Target, a DUF3293 domain-containing protein from Acetobacteraceae: MVAAAQRWRAAYAATTYRARYRGRRVAVRLGQRGPGWVGQGAFVTGWNPRSVVQGRPANHRAQARLRAVLRGQGLRLAEGFGQPDDDHPGEPMLLAFPLRPALAARIGRAFRQNAVLLVAPRRPARLLWLR

Starting design, a 67-residue minibinder: MKRRGLSRRERRENRKIAKEIDKPQVALGNEWLKAMGKASSEEEEERIDEKNDKKFDVLLEMMKEVE

Computed backbone of the complex, before any changes:
């Protein structure tokens, strides 16, 4: 059952996902295509698991662990964030690539996230619901 | 005066030390991901986090010295 997780879709749709990799920038919203140089990838985070606000030290540790996990999978990482359309603060995120959806799902579940954003150059960016 | 004036040799050495700290961080990340995939309860996940966090925090503090 994913009904509760699906109610967050509006918040995801009202967010621009940004990252920077070696001077190159990414900005992607739900339904938009990612740049070709990323290929198949995903925006992932460890911030606020289960969408529950955490203290900053716990969130920073989770992001450091996320970086270590992604490096352990041999992935390239771009530091980024999810920027809401309103004036709420952005949420730290990493763009990892190349990253297949199955591994993205495994990682997002381990970090207790509701969804990951899948990015591809030839398919619209879409949510992969995990809960 | 600037401590940012590290020599090429000193910068190379700091990058080498950072790589040596990175290896155990990656190993802890791999261990954590595997354990979380096997966890069957929120309590088990919390125990995995507690154990892994102690080791991970030590490495995070060490990394600050070369960044």
């Amino acid at each position: 059952m994913v009904a509760a997780a699906q109610r967050w879709r509006a918040a995801y749709a009202a967010t621009t996902y940004r990252a920077r990799y070696r001077g190159r920038r990414v900005a992607v919203r739900l339904g938009q295509r990612g740049p070709g140089w990323v290929g198949q990838g995903a925006f992932v985070t460890g911030w606020n698991p289960r969408s529950v606000v955490q203290g900053r030290p716990a969130n920073h540790r989770a992001q450091a662990r996320l970086r270590a996990v992604l490096r352990g999978q041999g992935l390239r990482l771009a530091e980024g964030f999810g920027q809401p359309d309103d004036d709420h603060p952005g949420e730290p995120m990493l763009l990892a690539f190349p990253l297949r959806p199955a591994l993205a799902a495994r990682i997002g579940r381990a970090f207790r996230q509701n969804a990951v954003l899948l990015v591809a150059p030839r398919r619209p960016a879409r949510l992969l619901w995990l809960r | 005066m600037k401590r940012r004036g590290l020599s090429r040799r000193e910068r190379r050495e700091n990058r080498k030390i950072a790589k040596e700290i990175d290896k155990p961080q990656v190993a802890l990340g791999n261990e954590w991901l595997k354990a979380m995939g096997k966890a069957s309860s929120e309590e088990e996940e919390e125990r995995i986090d507690e154990k892994n966090d102690k080791k991970f925090d030590v490495l995070l503090e060490m990394m600050k010295e070369v960044e």

The site comprised two helical stretches of the target, R61 to Q73 and R106 to F111, and the loop residues R50 and R112. It combined a nonpolar patch (A64, A68, V69, I107, A110, F111) with numerous arginines, and the binder met it with two helices. All structures and binding outcomes reported here came from computation, and none was measured. Each trial made replacements in the baseline, the best binder so far, and was compared with it.

Trial 1 replaced W with Y at position 32, in helix 1, and E with A at position 45, in helix 2. W32 had rested against target R65, V69, A110 and F111, and E45 had formed a salt bridge with target R50. The variant was a far poorer predicted binder. It could not be placed reliably, and neither the smaller ring nor the lost charge could be singled out.

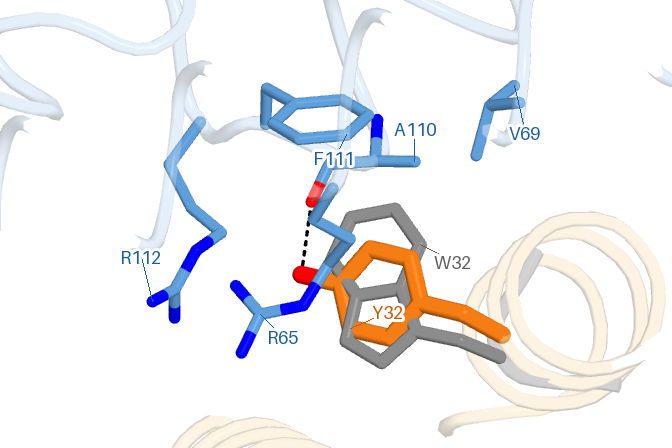
W to Y at position 32, with the old side chain gray, the new one orange, and target R65, V69, A110, F111 and R112 blue. Each close-up shows one of several predicted models, with close polar atoms joined by dashes; a bond that most other predictions lack is treated as absent in the text.

Trial 2 combined W to V at position 32 with F to L at position 56, where the helix 2 ring had touched target A64, R65 and A68. The design scored far below the baseline. No dependable binding mode emerged, possibly because shrinking both aromatic residues removed too much packing surface.

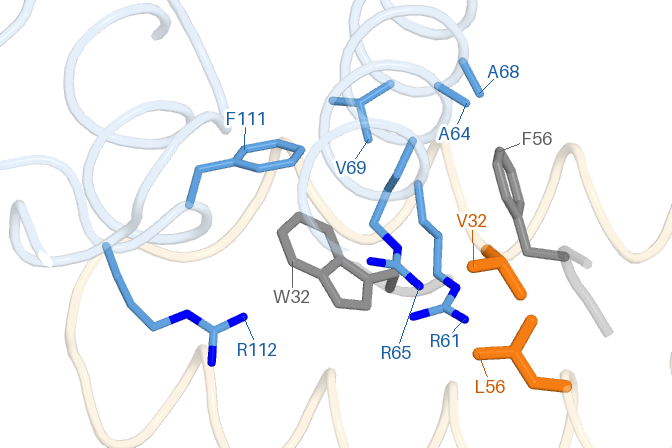
W to V at position 32 and F to L at position 56, overlaid on the earlier pose, near target A64, R65, A68, V69 and F111.

Trial 3 changed Q to L at position 25, a helix 1 residue that had only grazed target A68 and R71. The modelled interface improved, and this design became the baseline. L25 settled against A68, whose methyl group probably suited a nonpolar neighbour. Binder N30 also gained contacts with target G72 and Q73, and binder D49 with target R65, while binder N52 lost its hydrogen bond to R65 and D53 its contacts with target R61.

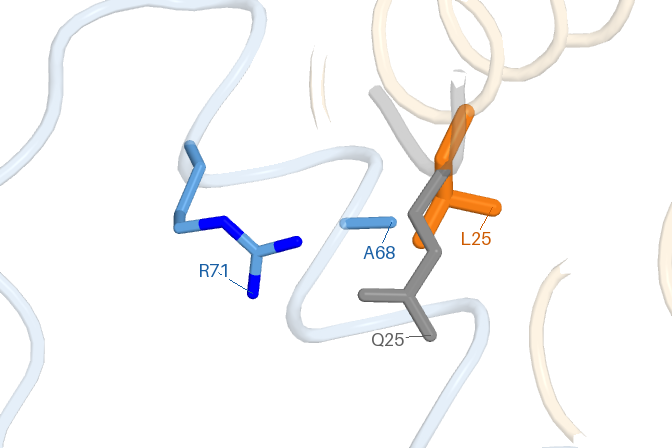
Q to L at position 25, beside target A68 and R71.

Trial 4 introduced D to L at position 22, in helix 1, and E to R at position 42, in helix 2. These acids had paired with target R71 and R50, respectively. The predicted effect was strongly negative. The binder shifted, with L22 meeting target L103 and R42 finding no stable partner. Losing both salt bridges and bringing positive charge near R50 were plausible causes.

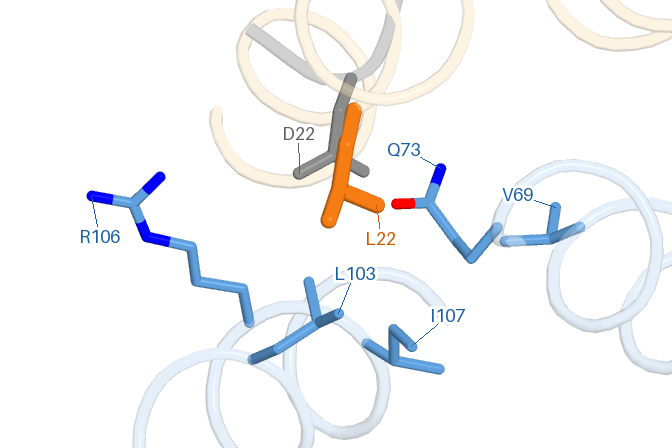
D to L at position 22, with the old binder overlaid on the new pose, near target V69, Q73, L103, R106 and I107.

Trial 5 tested D to Y at position 22 with D to F at position 49, in helix 2. D22 had paired with target R71, and D49 with target R65 and R112. The modelled interface deteriorated sharply. In a shifted pose, Y22 hydrogen-bonded to the backbone of target G74, and F49 lay against target R65 and F111. The new contacts apparently did not compensate for the lost charge pairing.

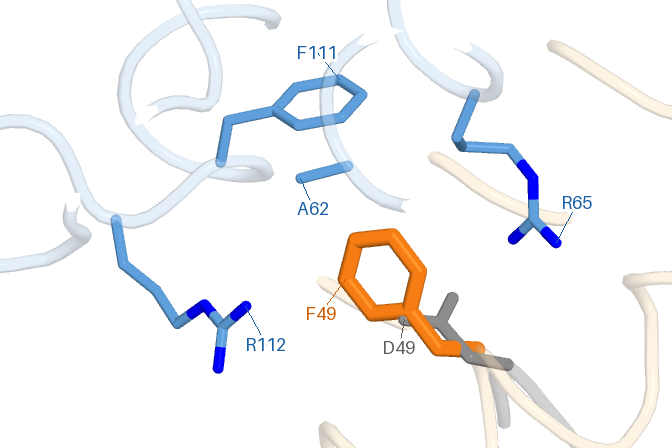
D to F at position 49, with the old binder overlaid on the new pose, near target A62, R65, F111 and R112.

Trial 6 changed G to A at position 29 and W to F at position 32, both in helix 1. G29 had scarcely reached target V69, whereas W32 had spanned target R65, V69, A110 and F111. The result was a poorer predicted binder. A29 met target A68 and V69, but F32 fell short of V69, and binder L25 and N30 lost their contacts. The smaller ring may have been responsible, although it was not tested alone.

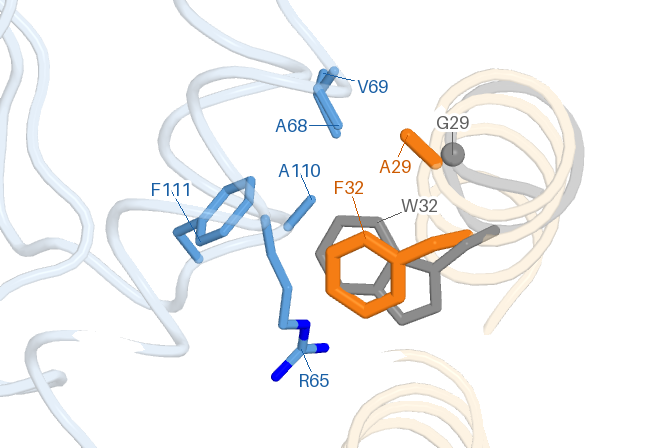
G to A at position 29 and W to F at position 32, with target R65, A68, V69, A110 and F111.

Trial 7 paired G to S at position 29 with F to I at position 56. In the baseline, G29 had brushed target V69 and F56 had leaned on target R65. The variant scored above the baseline, and both replacements were carried forward. S29 fitted against target A68 and V69, and I56 against target R61. Binder V26 reached A68 and binder N52 regained its hydrogen bond to R65, although N30 lost its contacts and W32 left V69. A closer fit along this target helix probably helped, but neither replacement could take sole credit.

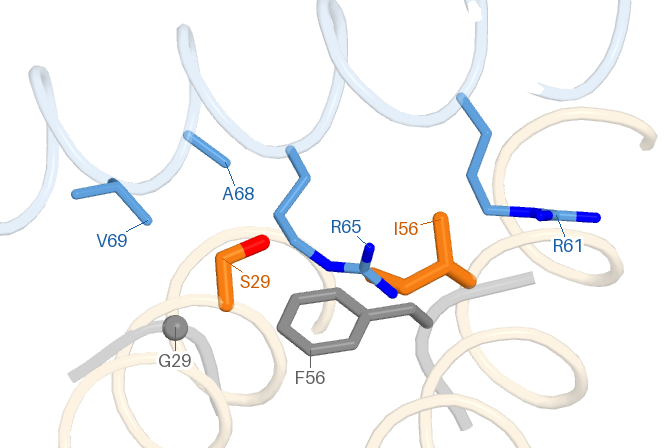
G to S at position 29 and F to I at position 56, with target R61, R65, A68 and V69.

Trial 8 introduced L to F at position 25 and E to Y at position 42. L25 had touched target A68, and E42 had formed a salt bridge with target R50. The pair was predicted to be very harmful. Without a reliable pose, crowding near A68 and loss of the salt bridge both remained conjectures.

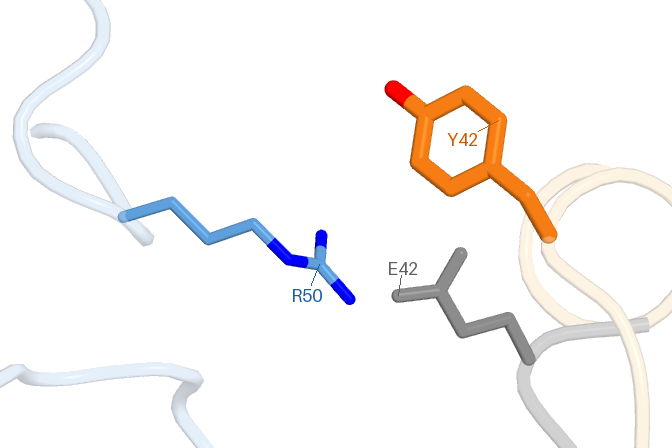
E to Y at position 42, beside target R50.

Trial 9 tested W to Y at position 32 alone, where the tryptophan now lay against target R65, A110 and F111. The design scored below the baseline. Y32 kept R65 and F111 but exchanged A110 for target V69, while binder V26 and S29 came away from target A68. Every smaller residue tried here had appeared in a poorer design, suggesting that the broad indole ring filled this surface best.

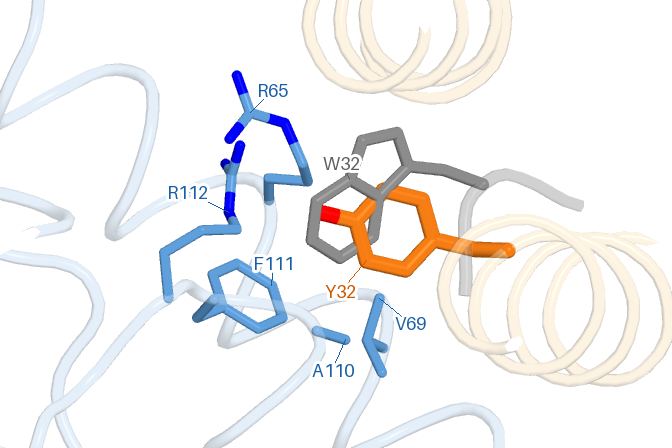
W to Y at position 32, among target R65, V69, A110, F111 and R112.

Trial 10 combined S to G at position 41, in the binder's loop, with N to I at position 52, in helix 2. S41 had made no lasting target contact, and N52 had hydrogen-bonded to target R65. This gave a much poorer predicted binder. Neither new residue engaged the target, and binder V26, S29 and I56 lost packing contacts. Trial 3 had tolerated losing the same hydrogen bond, so added loop flexibility or a poorly accommodated isoleucine may have contributed.

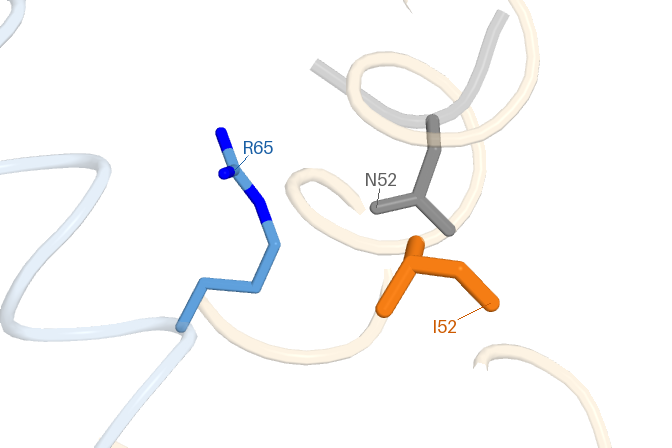
N to I at position 52, beside target R65.

Trial 11 changed L to M at position 25 and L to F at position 33, both in helix 1. L25 had contacted target A68, and L33 target V69, R106 and I107. The replacements were predicted to be harmless but brought no clear gain, so the baseline stood. F33 additionally reached target Q73, L103 and A110, whereas M25 only skimmed A68. Gains and losses may have cancelled.

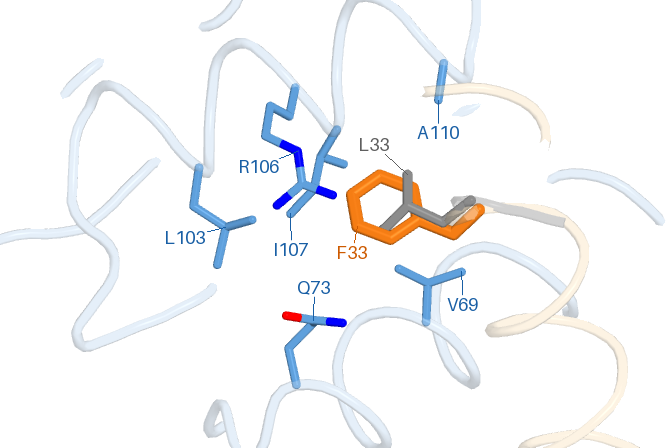
L to F at position 33, among target V69, Q73, L103, R106, I107 and A110.

Trial 12 changed V to A at position 26, a helix 1 residue that had rested on target A68. The predicted effect was negative. A26 made only glancing contact with target G72, and binder S29, N52 and I56 lost contacts with target A68, R65 and R61, respectively. The branched valine probably helped to seat the binder.

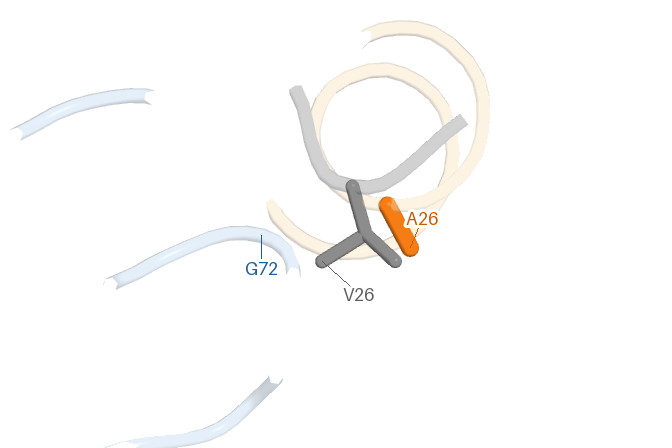
V to A at position 26, with the old binder overlaid on the new pose, beside target G72.

Trial 13 introduced S to P at position 29 and D to H at position 53, in helix 2. S29 had touched target A68 and V69, and D53 had formed salt bridges with target R61 and R65. The variant scored far below the baseline. Its placement was uncertain, but proline could have distorted helix 1, and histidine lacked the negative charge that suited the arginines.

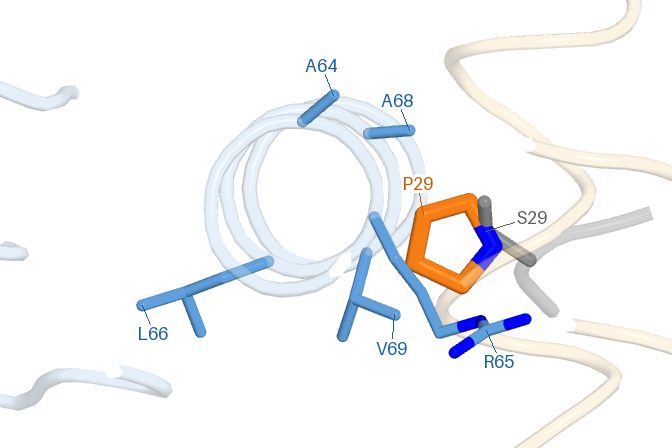
S to P at position 29, overlaid on the earlier pose, near target A64, R65, L66, A68 and V69.

Trial 14 changed E to M at position 46, a helix 2 residue in marginal contact with target R112. The predicted effect was neutral, and the baseline was kept. M46 had no consistent target partner, suggesting that this position was peripheral.

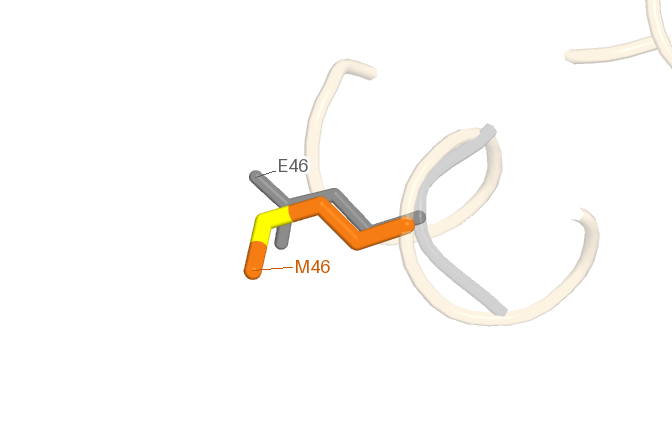
E to M at position 46, with no target residue close enough to be drawn.

Trial 15 changed L to E at position 33, where leucine had nestled against target V69, R106 and I107. The replacement was predicted to be severely harmful. No trustworthy pose resulted. The cost of burying a carboxylate against nonpolar residues probably outweighed any attraction to R106.

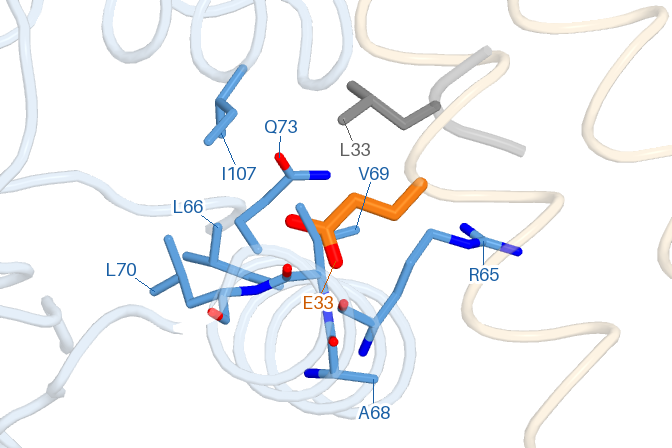
L to E at position 33, overlaid on the earlier pose, near target V69, L70, Q73 and I107.

Trial 16 changed I to D at position 56, where isoleucine had lain against target R61. The modelled interface deteriorated greatly, leaving no well-defined pose. Arginine offers a hydrocarbon stem as well as a charged tip, and this position apparently depended on nonpolar packing. Aspartate may also have destabilized the helix beside binder D53 and D57.

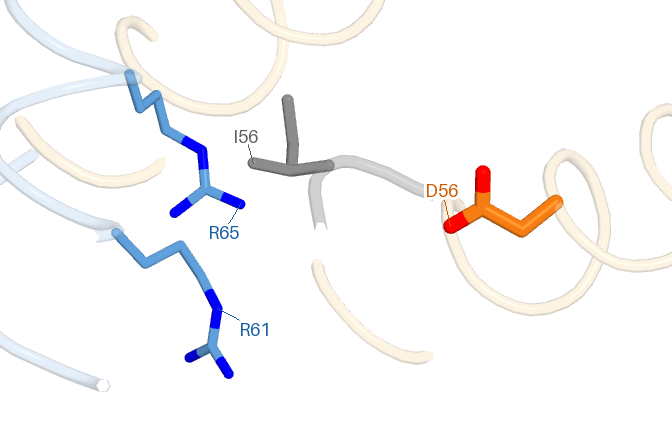
I to D at position 56, overlaid on the earlier pose, near target R61 and R65.

The best design overall came from trial 7 and carried Q to L at position 25, G to S at position 29 and F to I at position 56. It was a far better predicted binder than the starting design, and its interface was modelled with confidence.

Final design: MKRRGLSRRERRENRKIAKEIDKPLVALSNEWLKAMGKASSEEEEERIDEKNDKKIDVLLEMMKEVE

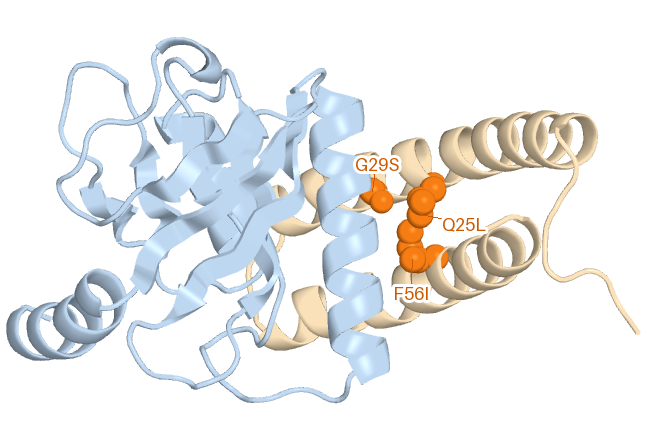
The final complex, with the target pale blue, the binder pale orange and the side chains that differ from the start as orange spheres.

Overall, the predictions favored a nonpolar core bordered by acids. On binder helix 1, this meant aliphatic L25 and V26 against target A68, a small S29 against target A68 and V69, the large W32 ring across target R65, A110 and F111, and nonpolar L33 against target V69 and I107. On helix 2, it meant I56 against target R61 and polar N52 beside target R65. Binder M36 and L60 added packing but were never varied. Around this core, binder D22 paired with target R71, E42 with R50, E45 and D49 with R112, and D53 and D57 with R61, although support for keeping these acids came only from paired replacements, and D57 went untested.

The predictions disfavored shrinking binder V26 or W32 and, less certainly, removing the salt-bridging acids or placing proline in helix 1. Despite the target's many arginines, they also strongly disfavored acids at binder packing positions 33 and 56.